# Side-chain substitutions in a minibinder against a bacterial cupin

The target is a cupin domain-containing protein from bacteria, possibly a single domain of a longer chain. The binding site is built mostly from loops, where prolines and isoleucines lie among charged residues, many of them acidic.

Target sequence: MIAIHAHEQHDQDGHFMLVPDELEWEPVASMGEGAKIAHIEGDLSEEEPFTFRLKMEPGYKIKPHIHPEYERVTVISGTLHFAHGKEFDRDKTRKLPQGSLAIMPPGDPMFGYVEEETVIQLHGNGPWGIEYIDEADDPRIAGR

Starting binder: GPMTREERRDRREFERIFRKLYRMMAKVETLEDLRRAEELAREFKRLSEKLGAGFVYDYVERQLRRLAEELQ

Computed backbone of the complex, before any changes:
């Protein structure tokens, strides 16, 4: 279960609402410096519904990776430059402005980048994780 | 061109098997658990190669090796 400290009490009744100012941003090990996560719903290690947001600083590169489950991405603010593929290439990306949606099947390789601060919201059924195609891109390994 | 019925079926099966392998690998505790995952991974290898997705099998293989080392 993902705990948003102030919000856990409200979730006990099965109703949940939040406004952006209530989000608590924290480091996300699988993405390293330049990205933060705000947990909303679900334990990302479990087979259950999840909702969370990612915030990426200008210039952040989303290296080629896959996910174990369907992932639905909505661009909340900023612009996501995003592409299907196993090798990073800025020229192959599609510009996804605020309000855009991307859906990634299990094992589908994706990559991207942002030029301005960008917030995306992710929905799916867990577990959720980022598995990089090139292990050298994984900040969790570099931190050993 | 449009995907054939066979290609759609193969892609759905690839997704199904990958999901199952991911879950199985997360729960490996015994050599029997590992053997069951390895058996399914062999089927996944053939399908992954057929679909041009061998890099996904490479990820699975790396995880299975790591699990085997941890059990030894």
């Amino acid at each position: 279960m993902i705990a948003i400290h102030a919000h856990e009490q409200h979730d006990q009744d099965g109703h949940f609402m939040l406004v952006p100012d209530e989000l608590e941003w924290e480091p996300v090990a699988s993405m390293g410096e330049g990205a933060k996560i705000a947990h909303i719903e679900g334990d990302l290690s479990e087979e259950e519904p999840f909702t969370f947001r990612l915030k990426m600083e200008p210039g952040y590169k989303i290296k080629p990776h896959i996910h174990p489950e369907y992932e639905r991405v909505t661009v909340i603010s900023g612009t996501l430059h995003f592409a299907h593929g196993k090798e990073f290439d800025r020229d192959k990306t599609r510009k996804l402005p605020q309000g855009s949606l991307a859906i990634m099947p299990p094992g589908d390789p994706m990559f991207g980048y942002v030029e301005e601060e960008t917030v995306i919201q992710l929905h799916g059924n867990g577990p959720w994780g980022i598995e990089y195609i090139d292990e050298a891109d994984d900040p969790r390994i570099a931190g050993r | 061109g449009p995907m054939t019925r066979e290609e759609r079926r193969d892609r759905r099966e690839f997704e199904r098997i990958f999901r199952k392998l991911y879950r199985m690998m997360a729960k490996v505790e015994t050599l029997e658990d590992l053997r069951r995952a390895e058996e399914l991974a062999r089927e996944f290898k053939r399908l992954s190669e057929k679909l041009g997705a061998g890099f996904v099998y490479d990820y699975v293989e790396r995880q299975l090796r790591r699990l085997a080392e941890e059990l030894q």

The binder has 72 residues and faces the target with helices 1 and 3. All structures and binding effects here come from computation, not experiment. Each trial modifies the parent sequence, meaning the best design so far. Residues belong to the binder unless labelled as the target's.

## Trial 1: F14→L

F14, on helix 1, only grazes target P106 and G107. Engineered into the parent sequence, F14→L is predicted to loosen binding. The variant has no reliable modelled pose, and such slight original contacts do not explain the loss.

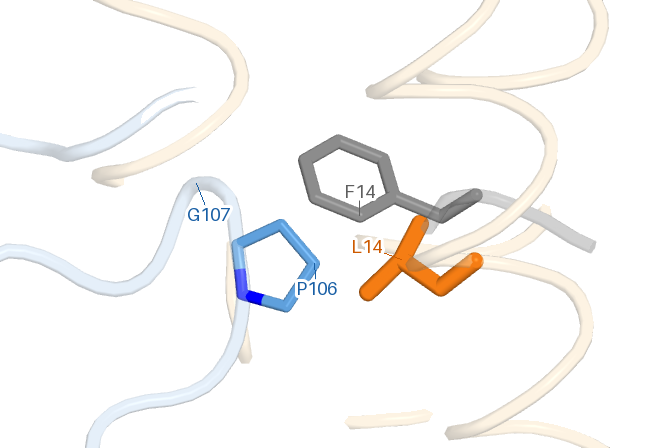
F14→L near target P106 and G107, with the old side chain gray, the new one orange and target residues blue. In every panel, a dashed line is a polar contact in that particular model; some don't hold up in repeat predictions, and the text doesn't count them.

## Trial 2: F14→M, R19→L, Y59→R

F14 sits at the interface edge, while R19 forms a salt bridge with target E69 and touches target P106. On helix 3, Y59 rests against target E131. Looking at these substitutions together, the predicted verdict is unfavorable. The binder cannot be placed with confidence, and no single change can be blamed.

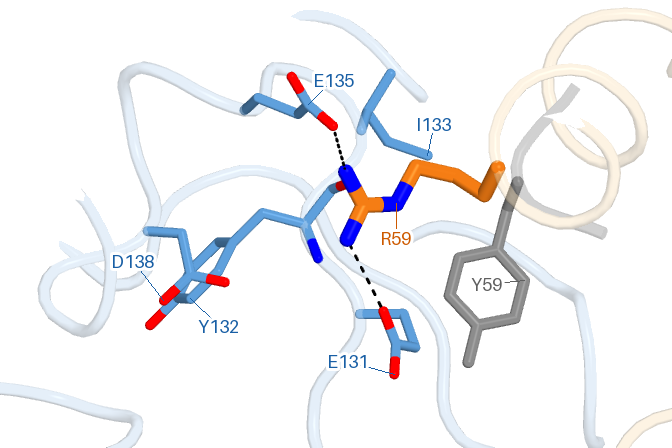
Y59→R beside target E131, Y132, I133 and E135.

## Trial 3: R9→E, K20→L, M25→L

None of these helix 1 residues makes lasting contact with the target. The variant shows essentially no change in predicted affinity, and the parent sequence stays. The new side chains also remain clear of the target, which probably explains the tolerance.

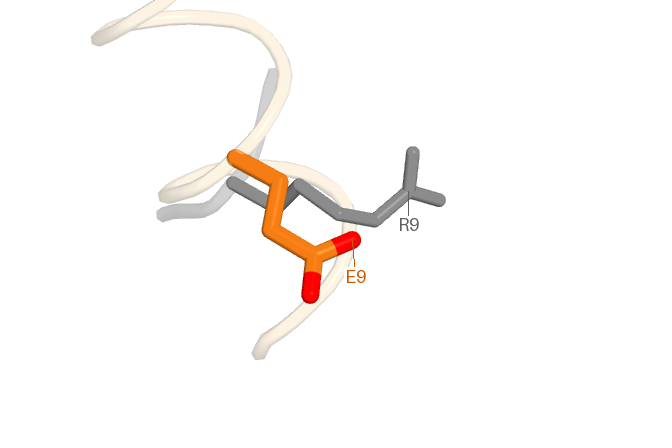
R9→E, with no target residue close enough to draw.

## Trial 4: E15→Y, A53→I, F55→Y

E15, on helix 1, hydrogen-bonds to target Y70 and touches target P106. On helix 3, A53 has no regular partner and F55 lies against target K86, P109 and I133. This variant is expected to bind more weakly than the parent sequence. No dependable pose emerges. Every replacement is larger, so crowding is possible but unproven.

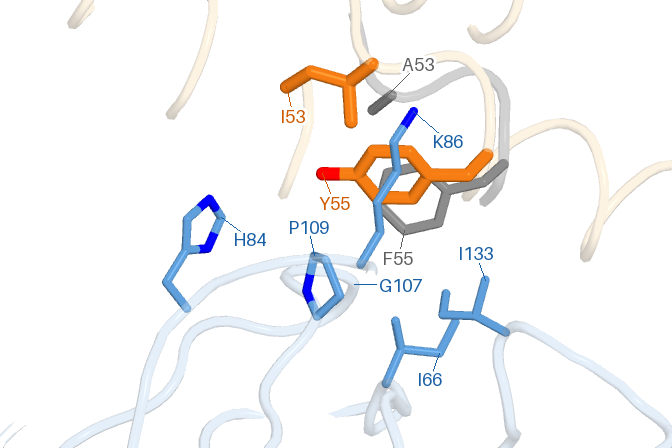
F55→Y and A53→I, with target I66, K86, G107, P109 and I133.

## Trial 5: E15→F, F18→Q, F55→V

Alongside E15 and F55, this trial changes F18, whose ring on helix 1 covers target I66, P68, P106 and G107. For predicted binding, the combination is detrimental. The pose is uncertain, though removing both rings from largely nonpolar patches is a plausible cause.

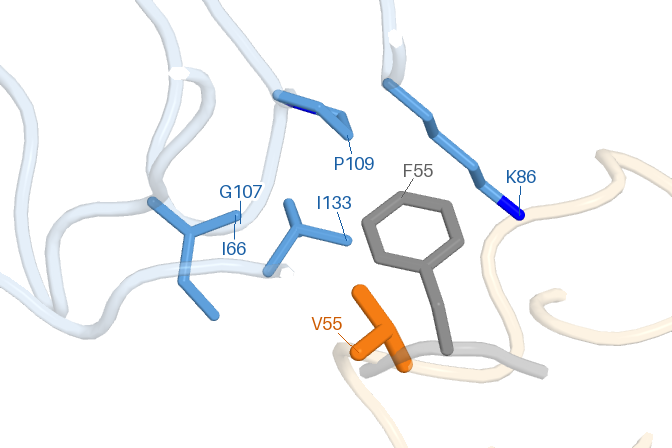
F55→V near target I66, K86, P109 and I133.

## Trial 6: Y59→I

Y59 touches only target E131. Introduced into the parent sequence, Y59→I tightens predicted binding and is carried forward.

I59 keeps that contact and reaches target I66 and I133, suggesting that a branched aliphatic side chain fits these isoleucines better than a flat ring. Other contacts shift too: F55 gains target I66 and R23 gains target E46 and P127, while F18 and R19 leave target P106 and E15 loses its hydrogen bond.

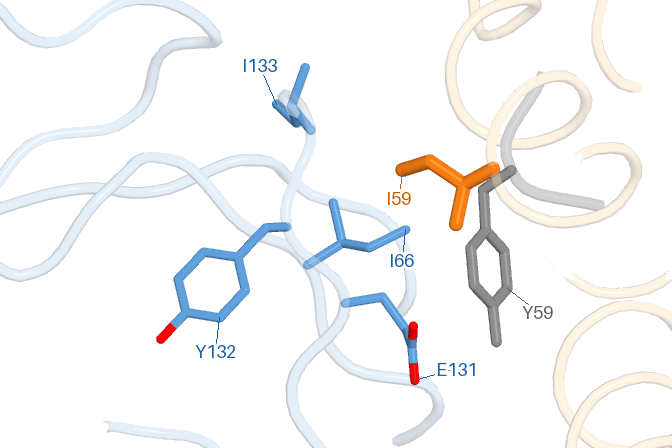
Y59→I among target I66, E131, Y132 and I133.

## Trial 7: E15→S

In the current parent sequence, E15 leans on target P106. For E15→S, the computed verdict is unfavorable. Serine still touches that proline, but I59 loses target E131. The local contacts offer no clear explanation.

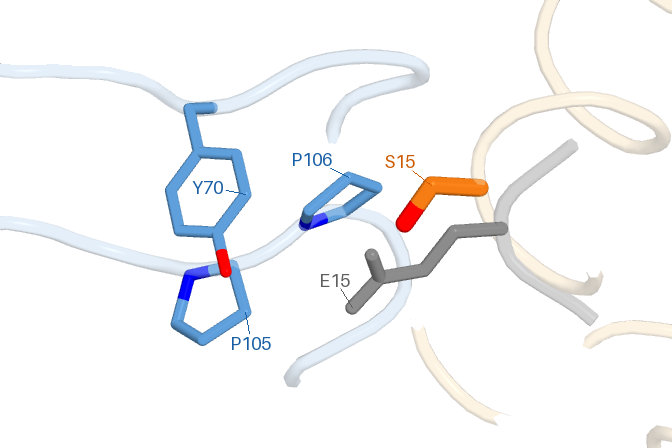
E15→S beside target Y70, P105 and P106.

## Trial 8: R9→A, R23→N, F55→Y

R9 has no steady partner. R23, on helix 1, forms salt bridges with target E46 and E47 and touches target P127. F55 contacts target I66, K86, P109 and I133. The variant gains predicted affinity and becomes the parent sequence.

A9 stays off the interface, and N23 hydrogen-bonds to target E47 while keeping target P127. Y55 gives up target I66, retains its other partners and hydrogen-bonds to the target G107 backbone. That bond may help anchor the ring, but the credit cannot be divided, and F55→Y also appeared in the weaker combination of trial 4.

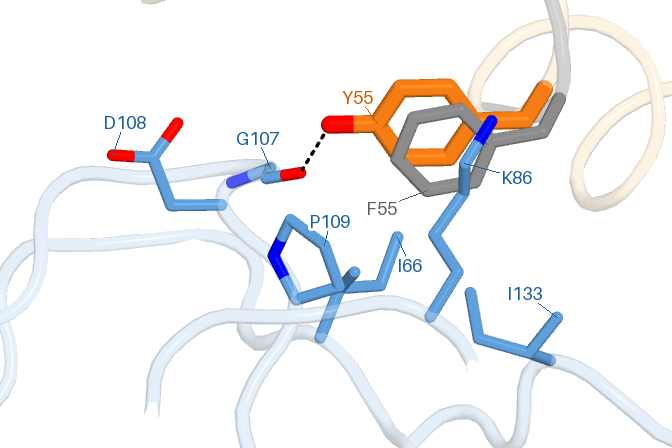
F55→Y with target K86, G107, P109 and I133.

## Trial 9: E15→M

In this parent sequence, E15 again hydrogen-bonds to target Y70 and touches target P106. The E15→M variant is predicted to show weaker binding than the parent sequence.

Methionine touches both but loses the hydrogen bond. R11 and R62 also lose bonds to the target backbone, at P106 and I133 respectively. Since serine fares poorly too, glutamate's combination of reach and polarity may be what matters.

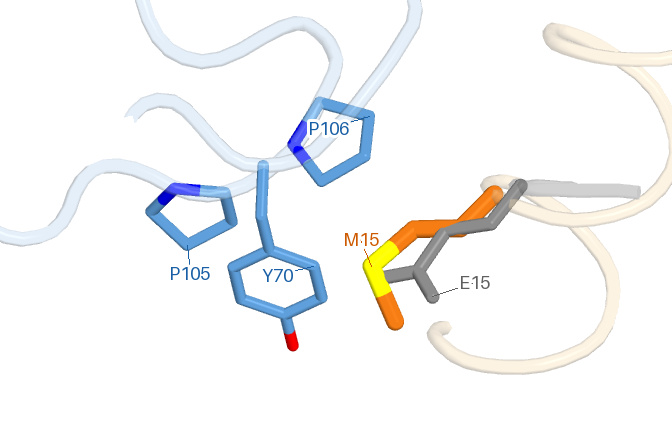
E15→M beside target Y70, P105 and P106.

## Trial 10: Y22→S

Y22, on helix 1, spans target P68, P127 and E131. As far as modelled binding goes, Y22→S is strongly detrimental.

Serine hardly reaches target P68, and N23 loses target P127. New contacts from F18 and Q63 do not compensate. Prolines pack well against aromatic rings, so the missing ring probably leaves a gap.

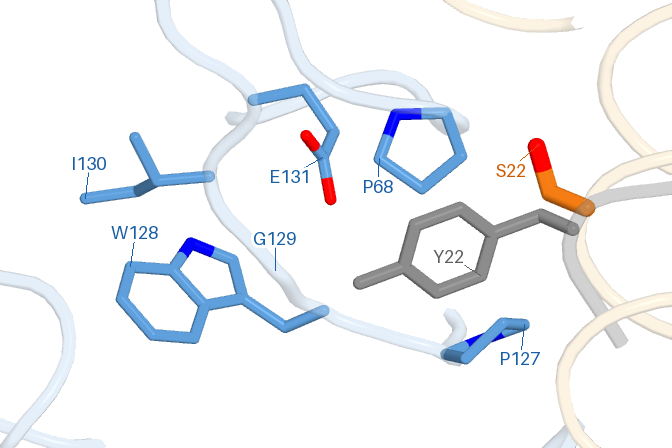
Y22→S facing target P68, P127 and E131.

## Trial 11: Y55→E

Y55 lies against target K86, P109 and I133 and bonds to the target G107 backbone. Built into the parent sequence, Y55→E is predicted to loosen binding sharply.

E55 forms a salt bridge with target K86 and keeps target I133, but loses target P109 and the backbone bond. An ion pair seems a poor substitute for the ring and its hydroxyl.

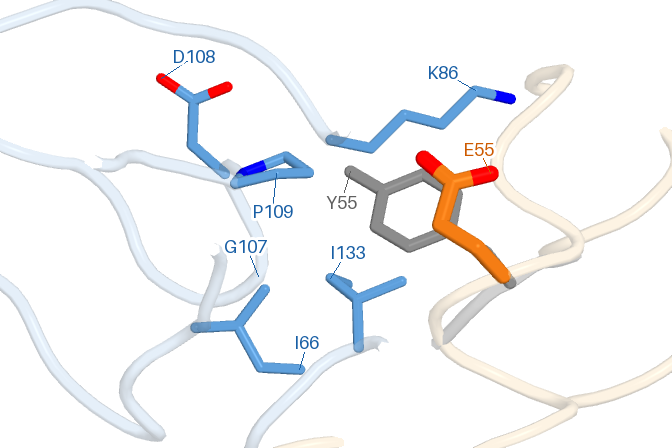
Y55→E with target K86, G107, P109 and I133.

## Trial 12: E15→A, V56→P, R62→Q

E15 contacts target Y70 and P106. On helix 3, V56 touches target I66 and G107, while R62 bonds to the backbone of target Y132 and I133 and rests on target E135. The predicted verdict on this set is very unfavorable. No trustworthy pose results. Proline may distort the helix, although the other changes could contribute.

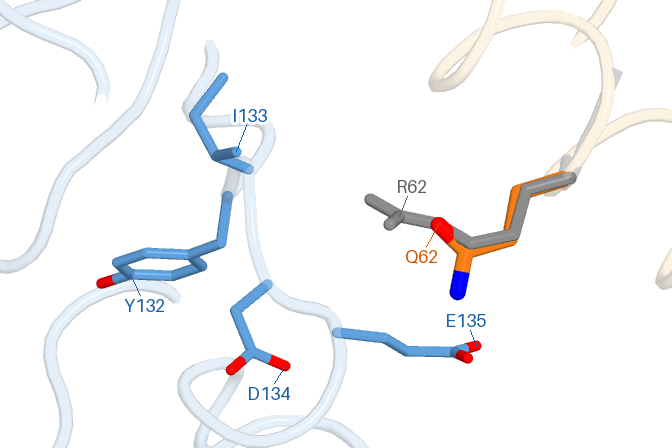
R62→Q, laid onto the parent sequence's pose, near target Y132, I133 and E135.

## Trial 13: N23→R, Y55→F, R66→Y

N23 hydrogen-bonds to target E47 and Y55 to the target G107 backbone. R66, on helix 3, forms a salt bridge with target E135. The variant suffers a large loss in computed affinity.

R23 restores a salt bridge with target E47, F55 keeps the packing without the backbone bond, and Y66 offers target E135 only a neutral hydrogen bond. The result fits a benefit from N23 or Y55, but losing R66 could equally explain it.

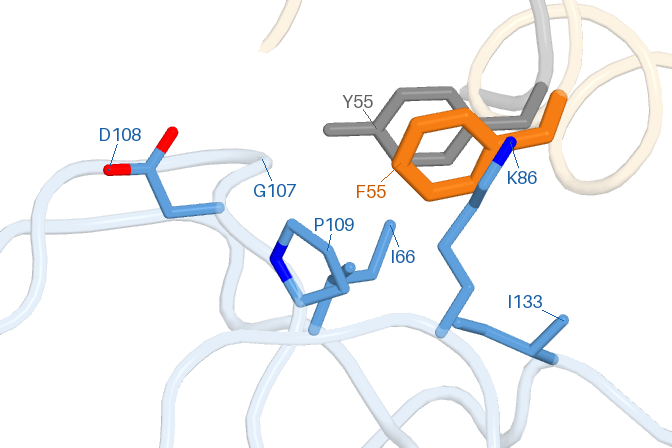
Y55→F with target K86, G107, P109 and I133.

## Trial 14: I59→Y

I59 sits against target I66, E131 and I133. The I59→Y variant is expected to bind far more weakly than the parent sequence.

Y59 keeps target I66 and, like Y22, now hydrogen-bonds to target E131, but it loses target I133. Together with trial 6, this suggests that nonpolar fit here outweighs added polar bonds.

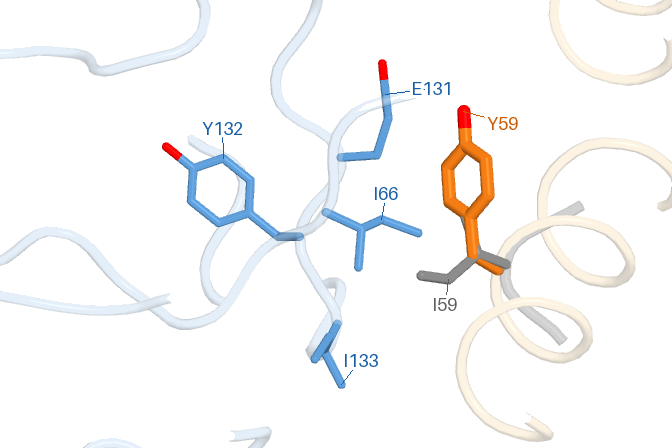
I59→Y among target I66, E131, Y132 and I133.

## Trial 15: R19→L

R19, on helix 1, now forms salt bridges with target E47 and E69 and touches target P127. For predicted binding, R19→L is beneficial, and it is kept.

L19 packs against target E69 and P127, while N23 loses its contact with that proline. Exposed salt bridges may add little because they compete with water, whereas leucine buries nonpolar surface. The loss in trial 2 may therefore reflect the accompanying substitutions or the different parent sequence.

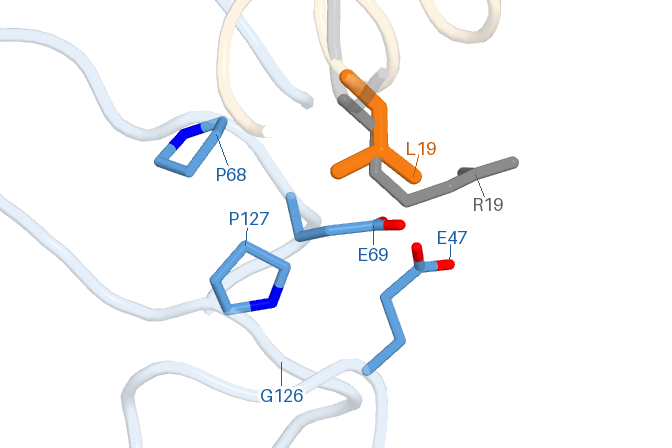
R19→L near target E47, P68, E69 and P127.

## Trial 16: F18→Y, L19→A, V56→T

F18 contacts target I66 and P68, L19 target E69 and P127, and V56 target I66 and G107. Added to the parent sequence, these substitutions greatly loosen predicted binding.

Y18 keeps its partners and adds target G107. A19 only brushes target P68 and E69, and T56 trades its packing for a bond to the target G107 backbone. Lost nonpolar contact is a likely cause, though no substitution is isolated.

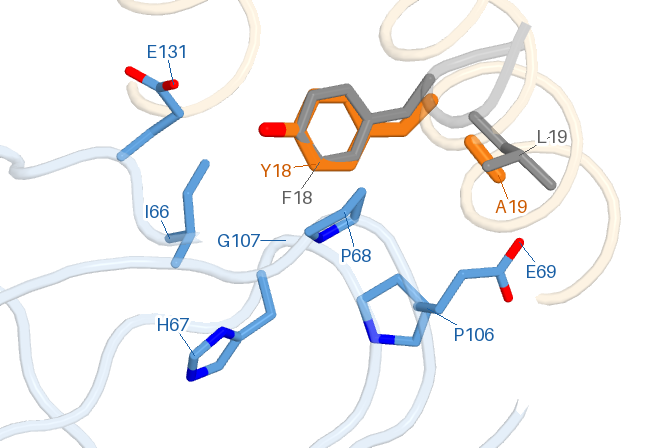
F18→Y and L19→A, with target I66, P68, E69 and G107.

## The resulting design

The best design comes from trial 15 and carries R9→A, R19→L, R23→N, F55→Y and Y59→I. It has a confidently modelled interface and is predicted to bind far better than the starting binder.

Final binder: GPMTREERADRREFERIFLKLYNMMAKVETLEDLRRAEELAREFKRLSEKLGAGYVYDIVERQLRRLAEELQ

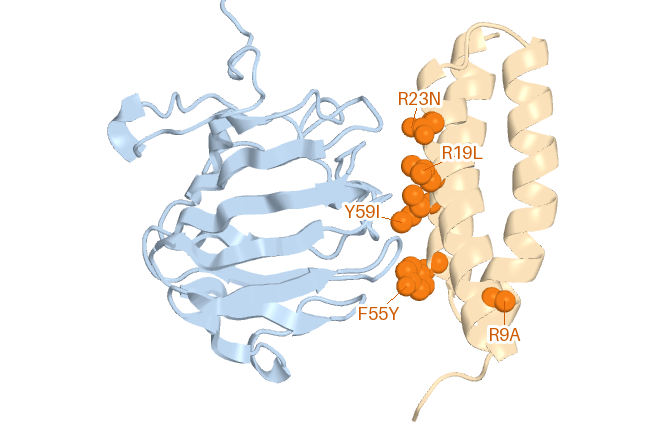
The final complex, with the target pale blue, the binder pale orange and side chains that differ from the start as orange spheres.

## What this target wants

The predictions favor close packing on the target's prolines and isoleucines. The clearest support is for an aromatic ring at Y22 over target P68 and P127, a branched aliphatic at I59 against target I66 and I133, and leucine at position 19 beside target P127. Position 55 appears to need a ring against target P109, with tyrosine also reaching the target G107 backbone. The models favor retaining F14 and E15, for less clear reasons.

F18 and V56 complete the packing around target I66, while N23 engages target E47 and R62 and R66 meet the target's Y132–E135 stretch. These preferences are less certain because the positions change only in combinations.

The predictions argue against shrinking Y22, placing tyrosine at position 59, or trading packing for an extra salt bridge or hydrogen bond. Proline within helix 3 is also best avoided on general structural grounds.